An antibody Fv against an M23 family metallopeptidase

The starting design is an antibody Fv that sits across several strands and adjoining loops of a bacterial M23 family metallopeptidase. Nothing here has been made or assayed; all structures and outcomes are computed.

Target: MQGKVVTAFRAPDNGKPNDGIDIEVPAGTSVKAAEGGTVIYAGGGLAEFGNTVLIRHDNGLVTVYGHADALKVERNQRVNKGDVIATAGKSGKTSTPKVHFEVRKNSVPVDPSKYLQ

Starting design: VH: EVQLLESGGGLVQPGGSLRLSCAASGFTFSDYEMSWVRQAPGKGLELVSDIFTPTRGSATYYSDSVKDRFTISRDDSKNTLYLQMNSLRAEDTAVYYCTVEDKEDTNYWGQGTLVTVSS VL: DIQLTQSPSSLSASVGDRVTITCRASQSISVKGISFIHWYQQKPGKAPKLLIYRGSNLQSGVPSRFSGSGSGTDFTLTISSLQPEDFATYYCQHYWKYPFTFGGGTKVEIK

This is the structural model for those sequences.
Amino acid sequence: MQGKVVTAFRAPDNGKPNDGIDIEVPAGTSVKAAEGGTVIYAGGGLAEFGNTVLIRHDNGLVTVYGHADALKVERNQRVNKGDVIATAGKSGKTSTPKVHFEVRKNSVPVDPSKYLQ
Amino acid sequence: EVQLLESGGGLVQPGGSLRLSCAASGFTFSDYEMSWVRQAPGKGLELVSDIFTPTRGSATYYSDSVKDRFTISRDDSKNTLYLQMNSLRAEDTAVYYCTVEDKEDTNYWGQGTLVTVSS
Amino acid sequence: DIQLTQSPSSLSASVGDRVTITCRASQSISVKGISFIHWYQQKPGKAPKLLIYRGSNLQSGVPSRFSGSGSGTDFTLTISSLQPEDFATYYCQHYWKYPFTFGGGTKVEIK
């Protein structure tokens, strides 16, 4: 994922600690899977984050990709690391184009920097 | 209006074969994942098999209880889901339901067709 | 495999009663406020009917007296005022990862 981190992990984000990081990118930028896994959610049902992809990985890991413009994957789809899963946008509660990226271990948010290799 | 109509159930001896069909209408069939779910008499529900959309290569899932004996397929030109059941066992006796799942995670069920495996 | 434990296995209730049914998963099936669980109603001789999807969302055409709640491993289906047509068996189902399993069911009977 390429872009400048504009909101760090646990930094205040609209009165709440950020559960991930926010990465400023041009709208339409390809959003790529951080690791291989199975898509478990691809939809707009999360009001804060808009169009969102959730990918289940091994060892209780889930990655979250929010604020997308278009979703390029569906639930139950297998993906490899680096596959395009969405395009960046401004969906949900953001006024600037960015990607909201989270990593969760056993449903608990963890610092994403350990998983951005 | 979504409609799913199963057929092809009946009485069969152990080791025999049956082919179930599910005629679908009221939605664009090729856009949706389809499944077979079964319920043995007086028992709970078991997912038998899933088939994904043609856009995803119509990939499949089978429960361990039926793997290598059952084959799910779809004919998108006829809006029909199939389940080919081979090497049938008494434990396969159940009502078999056809289901469709939309992209919002909601789903619809047919009324089922009974398969009885008995000597 | 993820196991779902429903309780109670059966209950008797009167029209107008508030009914709660629980479903416990053997591991977490929620993330980011999304619960990968459905609730179904099944009447004798009929197919299951989806009531609640994604843990708390009411399926189109389902009366508002039905609601779903919970997260993580513990989930509840509530019928706020039981009606004569609600006497049925109720199932939970997860779809976190294969195999997608169902709970053992809860039979709601007339008292």
């Amino acid at each position: 994922m390429q872009g400048k981190v504009v909101t760090a992990f646990r930094a205040p984000d609209n009165g709440k600690p950020n559960d991930g990081i926010d990465i400023e990118v041009p709208a339409g930028t390809s959003v790529k899977a951080a690791e291989g896994g199975t898509v478990i959610y691809a939809g707009g049902g999360l009001a804060e984050f808009g169009n969102t992809v959730l990918i289940r990985h091994d060892n209780g890991l889930v990655t979250v990709y929010g604020h997308a413009d278009a979703l390029k994957v569906e639930r139950n789809q297998r993906v490899n690391k680096g596959d395009v899963i969405a395009t960046a946008g401004k969906s949900g509660k953001t006024s600037t184009p960015k990607v909201h990226f989270e990593v969760r271990k056993n449903s608990v948010p963890v610092d994403p920097s350990k998983y951005l290799q | 209006e979504v409609q799913l109509l199963e057929s092809g159930g009946g009485l069969v001896q152990p080791g025999g074969s049956l082919r179930l069909s599910c005629a679908a209408s009221g939605f664009t069939f090729s856009d949706y994942e389809m499944s077979w779910v079964r319920q043995a008499p007086g028992k709970g529900l078991e997912l038998v098999s899933d088939i994904f959309t043609p856009t995803r290569g119509s990939a499949t899932y089978y429960s361990d209880s039926v793997k290598d004996r059952f084959t799910i397929s779809r004919d998108d030109s006829k809006n029909t889901l199939y389940l080919q059941m081979n090497s049938l066992r008494a434990e396969d006796t159940a009502v078999y339901y056809c289901t469709v799942e939309d992209k919002e995670d909601t789903n619809y069920w047919g009324q089922g067709t009974l398969v009885t495996v008995s000597s | 495999d993820i196991q779902l434990t429903q309780s109670p296995s059966s209950l008797s209730a009167s029209v107008g009663d508030r009914v709660t049914i629980t479903c416990r998963a053997s591991q977490s099936i929620s993330v980011k406020g999304i619960s990968f669980i459905h609730w179904y109603q099944q009447k004798p001789g009929k197919a299951p009917k989806l009531l609640i999807y994604r843990g708390s969302n009411l399926q189109s055409g389902v009366p508002s007296r039905f609601s779903g709640s919970g997260s993580g491993t513990d989930f509840t289906l509530t019928i706020s005022s039981l009606q004569p047509e609600d006497f049925a068996t109720y199932y939970c189902q997860h779809y976190w990862k294969y195999p997608f399993t169902f709970g053992g069911g809860t039979k709601v009977e007339i008292k």

Numbering runs sequentially along each chain. The heavy chain makes mostly polar contacts with target Glu74, Arg75, Asn76 and Gln77. The light chain covers a hydrophobic patch of target Ile40, Tyr41, Leu46, Phe49 and Val62, along with nearby charged residues. Each trial modifies the current lead, the best design so far.

Trial 1 makes the heavy-chain swap T106R in CDR-H3, where Thr106 has no lasting target contact. The modeled complex suggests tighter binding than the starting design, and this variant becomes the current lead. Arg106 also stays off the target, but heavy-chain Thr53 gains a hydrogen bond to target Glu74 and light-chain Phe36 meets target Tyr41, so the benefit may be indirect.

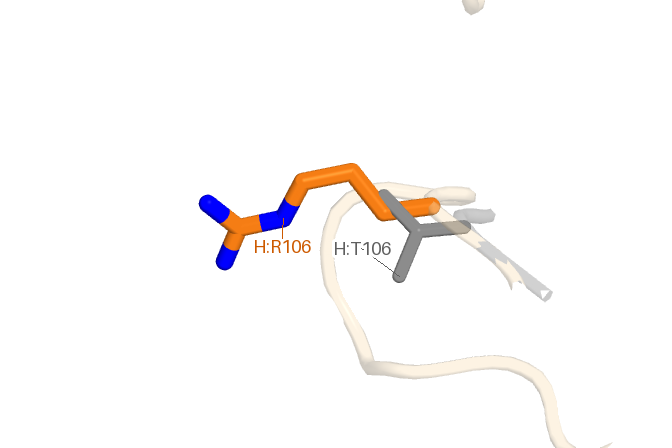
Heavy-chain T106R, old side chain gray and new orange; target residues, blue in other close-ups, are too distant to draw. Here and below, any dashes link polar atoms that lie close in one sampled model; the text goes by what most predictions agree on, which may be fewer bonds.

Trial 2 is light-chain K32L in CDR-L1. Lys32 rests against target Phe49 and forms a salt bridge with Glu102, close to the like-charged Arg104. Against the current lead, the swap is predicted to leave binding about the same, and it is not kept. Leu32 contacts target Leu46, Phe49, Val64 and Arg104, so added packing and reduced repulsion may offset the lost salt bridge.

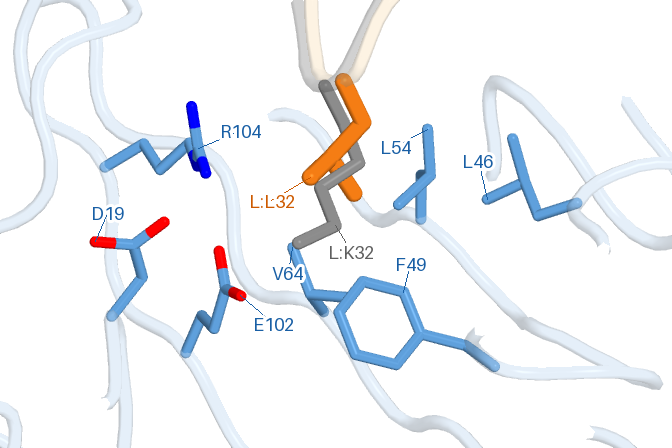
Light-chain K32L amid target residues including Leu46, Phe49, Val64, Glu102 and Arg104.

Trial 3 is light-chain Y95I in CDR-L3, where Tyr95 lies against target Arg75. Following the swap, predicted binding is enhanced, and the change is kept. Ile95 retains that contact and adds a backbone hydrogen bond to Arg75, perhaps because a smaller side chain lets the loop settle closer. Light-chain Ser28 also gains a hydrogen bond to target Ser107, while some heavy-chain contacts with target Glu74 and Arg75 disappear.

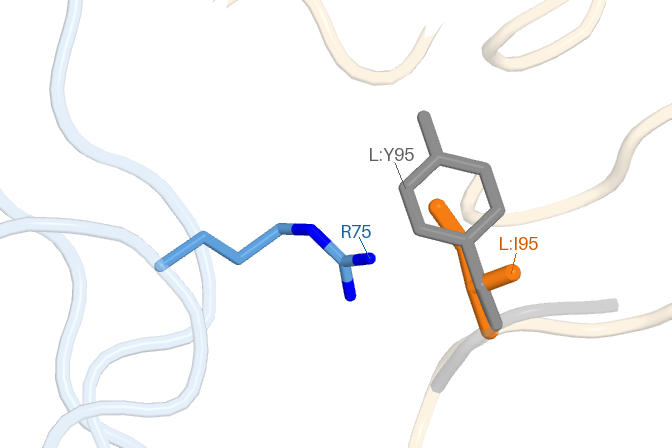
Light-chain Y95I beside target Arg75.

Trial 4 is heavy-chain T55K in CDR-H2, where Thr55 has no stable target partner. With it installed, the Fv is expected to be a roughly equivalent binder, so the current lead stands. Lys55 finds no partner either, which probably explains the result.

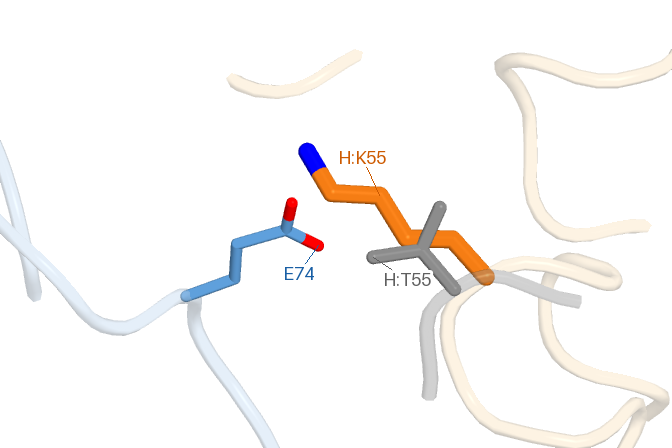
Heavy-chain T55K near target Glu74.

Trial 5 is light-chain W96F in CDR-L3. Trp96 covers target Ile40, Arg56 and Val62 and makes a backbone hydrogen bond to that arginine. The prediction is that the swap weakens binding, and it is dropped. Phe96 keeps everything but the Val62 contact, suggesting that the larger indole ring spans this patch better. Light-chain Arg54 also leaves target Tyr41.

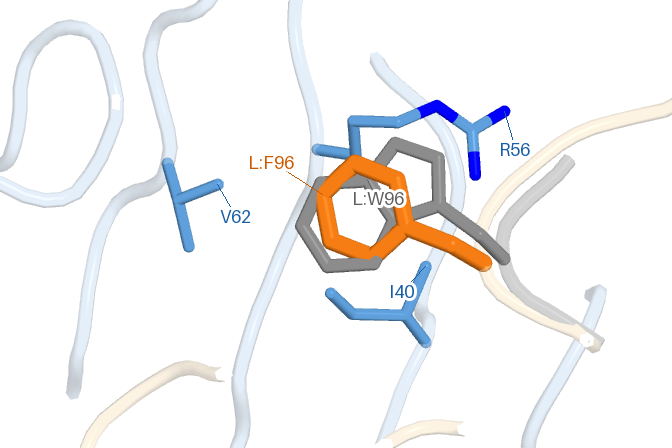
Light-chain W96F with target Ile40, Arg56 and Val62.

Trial 6 is heavy-chain F52W in CDR-H2, where Phe52 leans on target Asn76. The computed binding outlook is negative, so phenylalanine stays. Trp52 touches the same residue; its bulk may suit this polar loop poorly, but the contacts give no clear explanation.

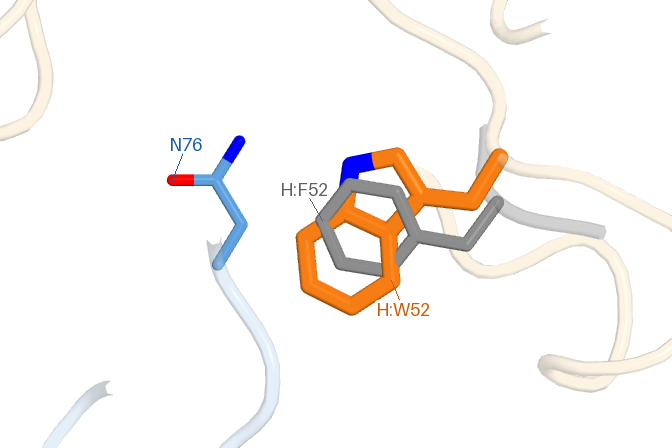
Heavy-chain F52W beside target Asn76.

Trial 7 combines heavy-chain D31E (CDR-H1) and D105S (CDR-H3) with light-chain Y98K (CDR-L3). Asp31 has no steady contact, Asp105 forms a salt bridge with target Arg75, and Tyr98 grazes target Asn76. The modeled complex suggests tighter binding, and all three swaps enter the current lead. Ser105 hydrogen-bonds to target Arg75 and Asn76, while Glu31 and Lys98 engage nothing. Among other shifts, heavy-chain Arg56 reaches target Arg78 and heavy-chain Phe52 leaves target Asn76. A small hydroxyl group plausibly suits this loop, but no single swap can be credited.

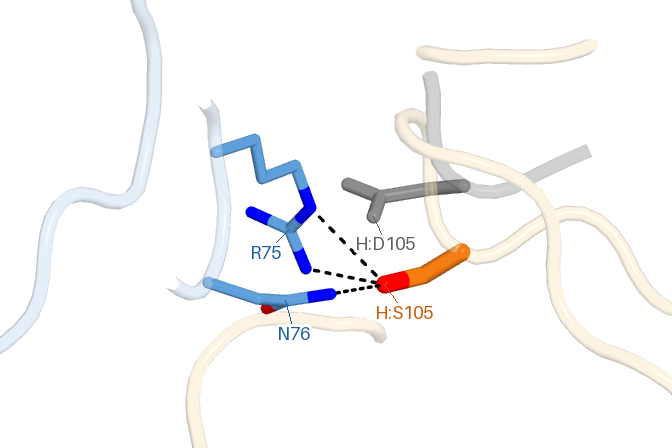
Heavy-chain D105S with target Arg75 and Asn76, the old binder overlaid on the new pose.

Trial 8 is heavy-chain R56L in CDR-H2. This arginine hydrogen-bonds to the backbone of target Asn76 and lies against target Arg78. Against the current lead, the swap is predicted to give a far poorer binder, and it is discarded. Leu56 only brushes Asn76, and its inability to donate a side-chain hydrogen bond may be the cost in this setting.

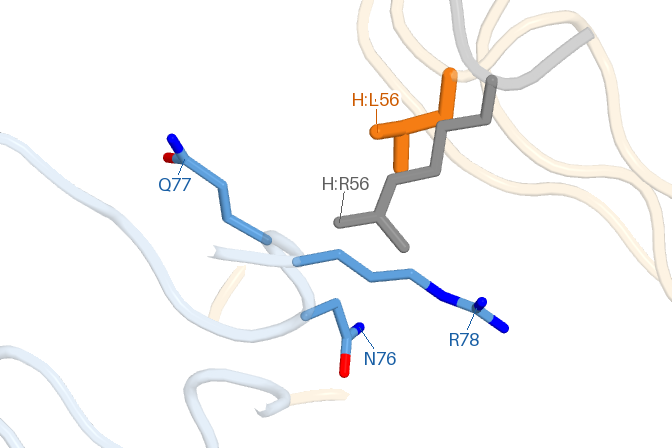
Heavy-chain R56L with target Asn76, Gln77 and Arg78.

Trial 9, heavy-chain S105V, replaces the serine bonded to target Arg75 and Asn76. Following the swap, modeled binding is reduced, so serine stays. Val105 presses against Arg75 but makes neither hydrogen bond. Although heavy-chain Glu33 picks up a bond to target Asn76, position 105 seems to prefer a polar group.

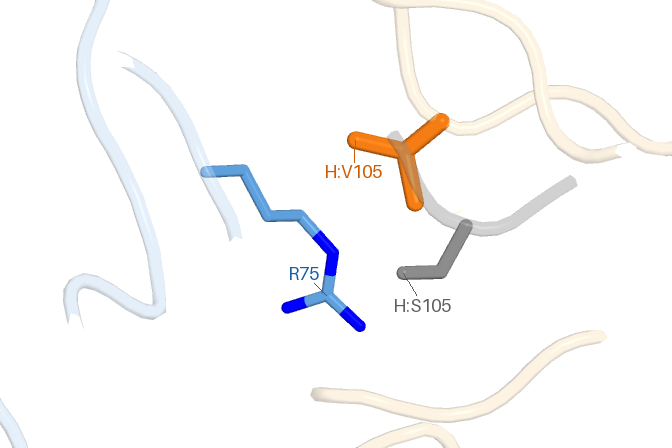
Heavy-chain S105V with target Arg75, the old binder overlaid on the new pose.

Trial 10 is light-chain S28N in CDR-L1, where Ser28 hydrogen-bonds to target Ser107. With it installed, the Fv is expected to bind about equally well, and the swap is not kept. Asn28 merely skims target Asn106 and Ser107, suggesting that the hydrogen bond contributes little.

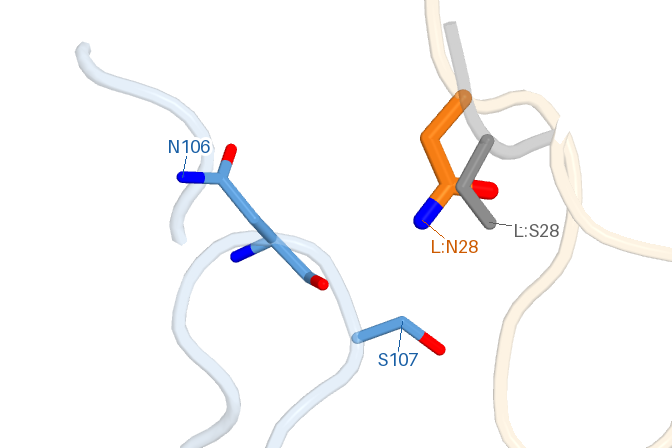
Light-chain S28N near target Asn106 and Ser107.

Trial 11 combines heavy-chain E33A (CDR-H1) and R56L with light-chain W96F. Glu33 now lacks a steady contact, heavy-chain Arg56 engages target Asn76 and Arg78, and Trp96 covers target Ile40, Arg56 and Val62. The prediction is that the set greatly weakens binding, and it is dropped. Ala33 has no partner, Leu56 shifts to target Gln77, and Phe96 misses Val62. Heavy-chain Lys103 also loses its salt bridge to target Glu74. These losses may add up, but their shares cannot be separated.

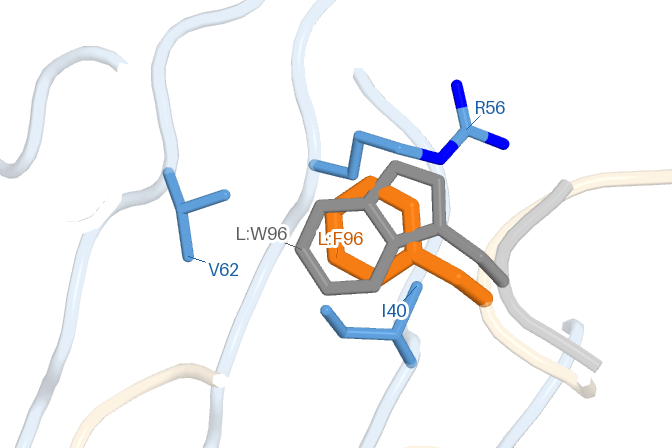
Light-chain W96F from this combination, with target Ile40, Arg56 and Val62.

Trial 12 is heavy-chain E104I in CDR-H3, where Glu104 just reaches target Arg75. The computed binding outlook is roughly neutral, and the current lead stands. Ile104 makes no lasting contact, so the position looks peripheral. Nearby, heavy-chain Glu101 gains a salt bridge to target Arg75 as heavy-chain Ser105 loses its bond to target Asn76.

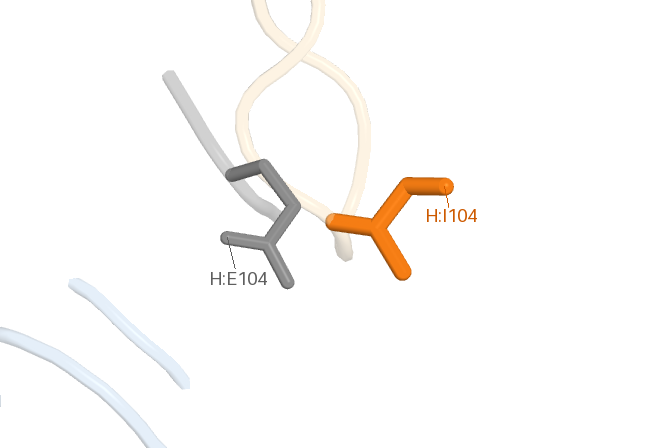
Heavy-chain E104I, the old binder overlaid on the new pose, with no target residue in range.

Trial 13 is light-chain S30K in CDR-L1, where Ser30 now only grazes target Ser107. The modeled complex suggests essentially unchanged binding, and the swap is not kept. Lys30 makes a backbone hydrogen bond to Ser107, but its charge finds no partner, which may explain the lack of gain.

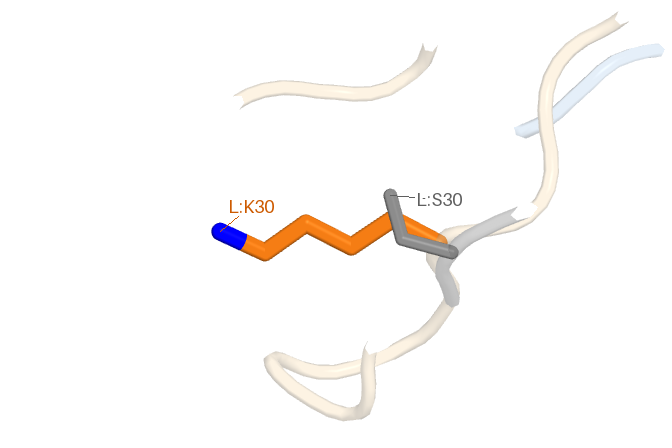
Light-chain S30K, with no target residue near enough to draw.

Trial 14 combines light-chain K32L, Q59H (CDR-L2) and W96F. Lys32 now forms salt bridges with target Asp19 and Glu102 and touches Phe49, Gln59 has no steady contact, and Trp96 covers target Ile40, Arg56 and Val62. Against the current lead, the set is predicted to give a far poorer binder, and it is discarded. The variant cannot be placed reliably on the target, so contacts offer no explanation.

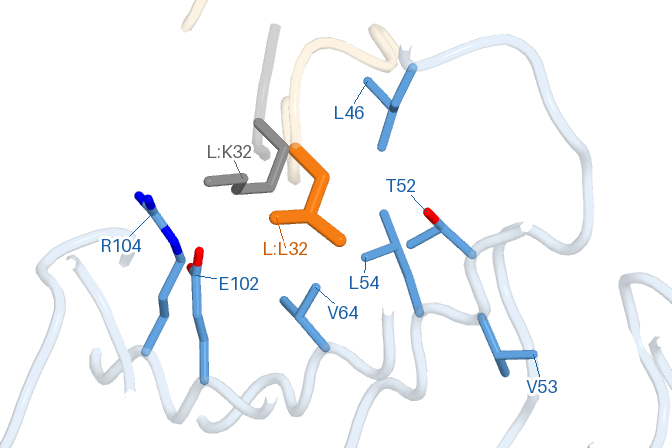
Light-chain K32L overlaid on the earlier pose, with target residues including Leu46, Leu54, Val64, Glu102 and Arg104.

Trial 15 combines heavy-chain T55K and R56L with light-chain W96F. Thr55 has no partner, heavy-chain Arg56 engages target Asn76 and Arg78, and Trp96 spans target Ile40, Arg56 and Val62. With these installed, the Fv is expected to be a roughly equivalent binder, and the current lead stands. Lys55 stays unpaired, Leu56 only brushes Asn76 and Arg78, and Phe96 again misses Val62. Light-chain Phe36 gains contact with target Leu54, but it does so in trial 11 too. The contacts do not explain why two individually unfavorable swaps are tolerated here.

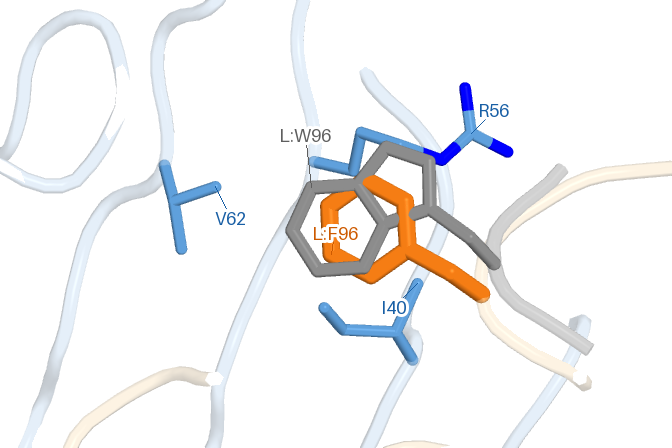
Light-chain W96F from this set, beside target Ile40, Arg56 and Val62.

The best design comes from trial 7 and is predicted to bind far better than the start. It carries heavy-chain D31E, D105S and T106R, and light-chain Y95I and Y98K.

Final design: VH: EVQLLESGGGLVQPGGSLRLSCAASGFTFSEYEMSWVRQAPGKGLELVSDIFTPTRGSATYYSDSVKDRFTISRDDSKNTLYLQMNSLRAEDTAVYYCTVEDKESRNYWGQGTLVTVSS VL: DIQLTQSPSSLSASVGDRVTITCRASQSISVKGISFIHWYQQKPGKAPKLLIYRGSNLQSGVPSRFSGSGSGTDFTLTISSLQPEDFATYYCQHIWKKPFTFGGGTKVEIK

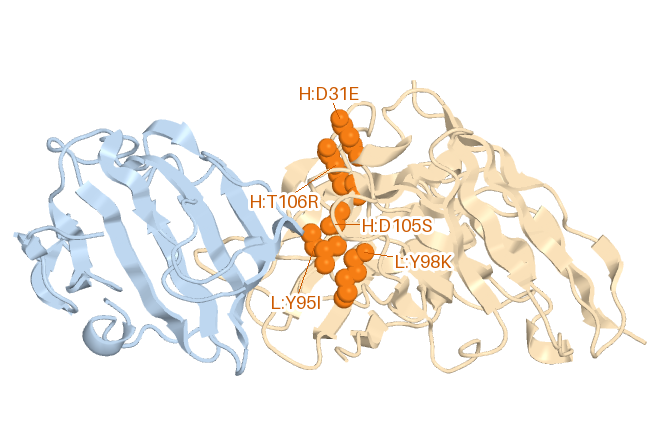
The final complex, target pale blue and binder pale orange, with side chains that differ from the start as orange spheres.

Overall, the predictions favor hydrophobic cover over the target's strands and polar partners along its Glu74 to Arg78 stretch. In the light chain, Val31, Ile34, Phe36 and the large ring of Trp96 supply that cover. Light-chain position 95 does better with isoleucine than tyrosine, while position 32 accepts lysine's salt bridging or, as a single swap, leucine's packing. In the heavy chain, the favored arrangement has hydrogen-bonding Arg56, small polar Ser105, and Lys103 paired with target Glu74.

The predictions argue against shrinking light-chain Trp96, enlarging heavy-chain Phe52, or placing aliphatic side chains at heavy-chain positions 56 and 105. Combinations need their own evaluation, because the predicted effects of single swaps do not simply add.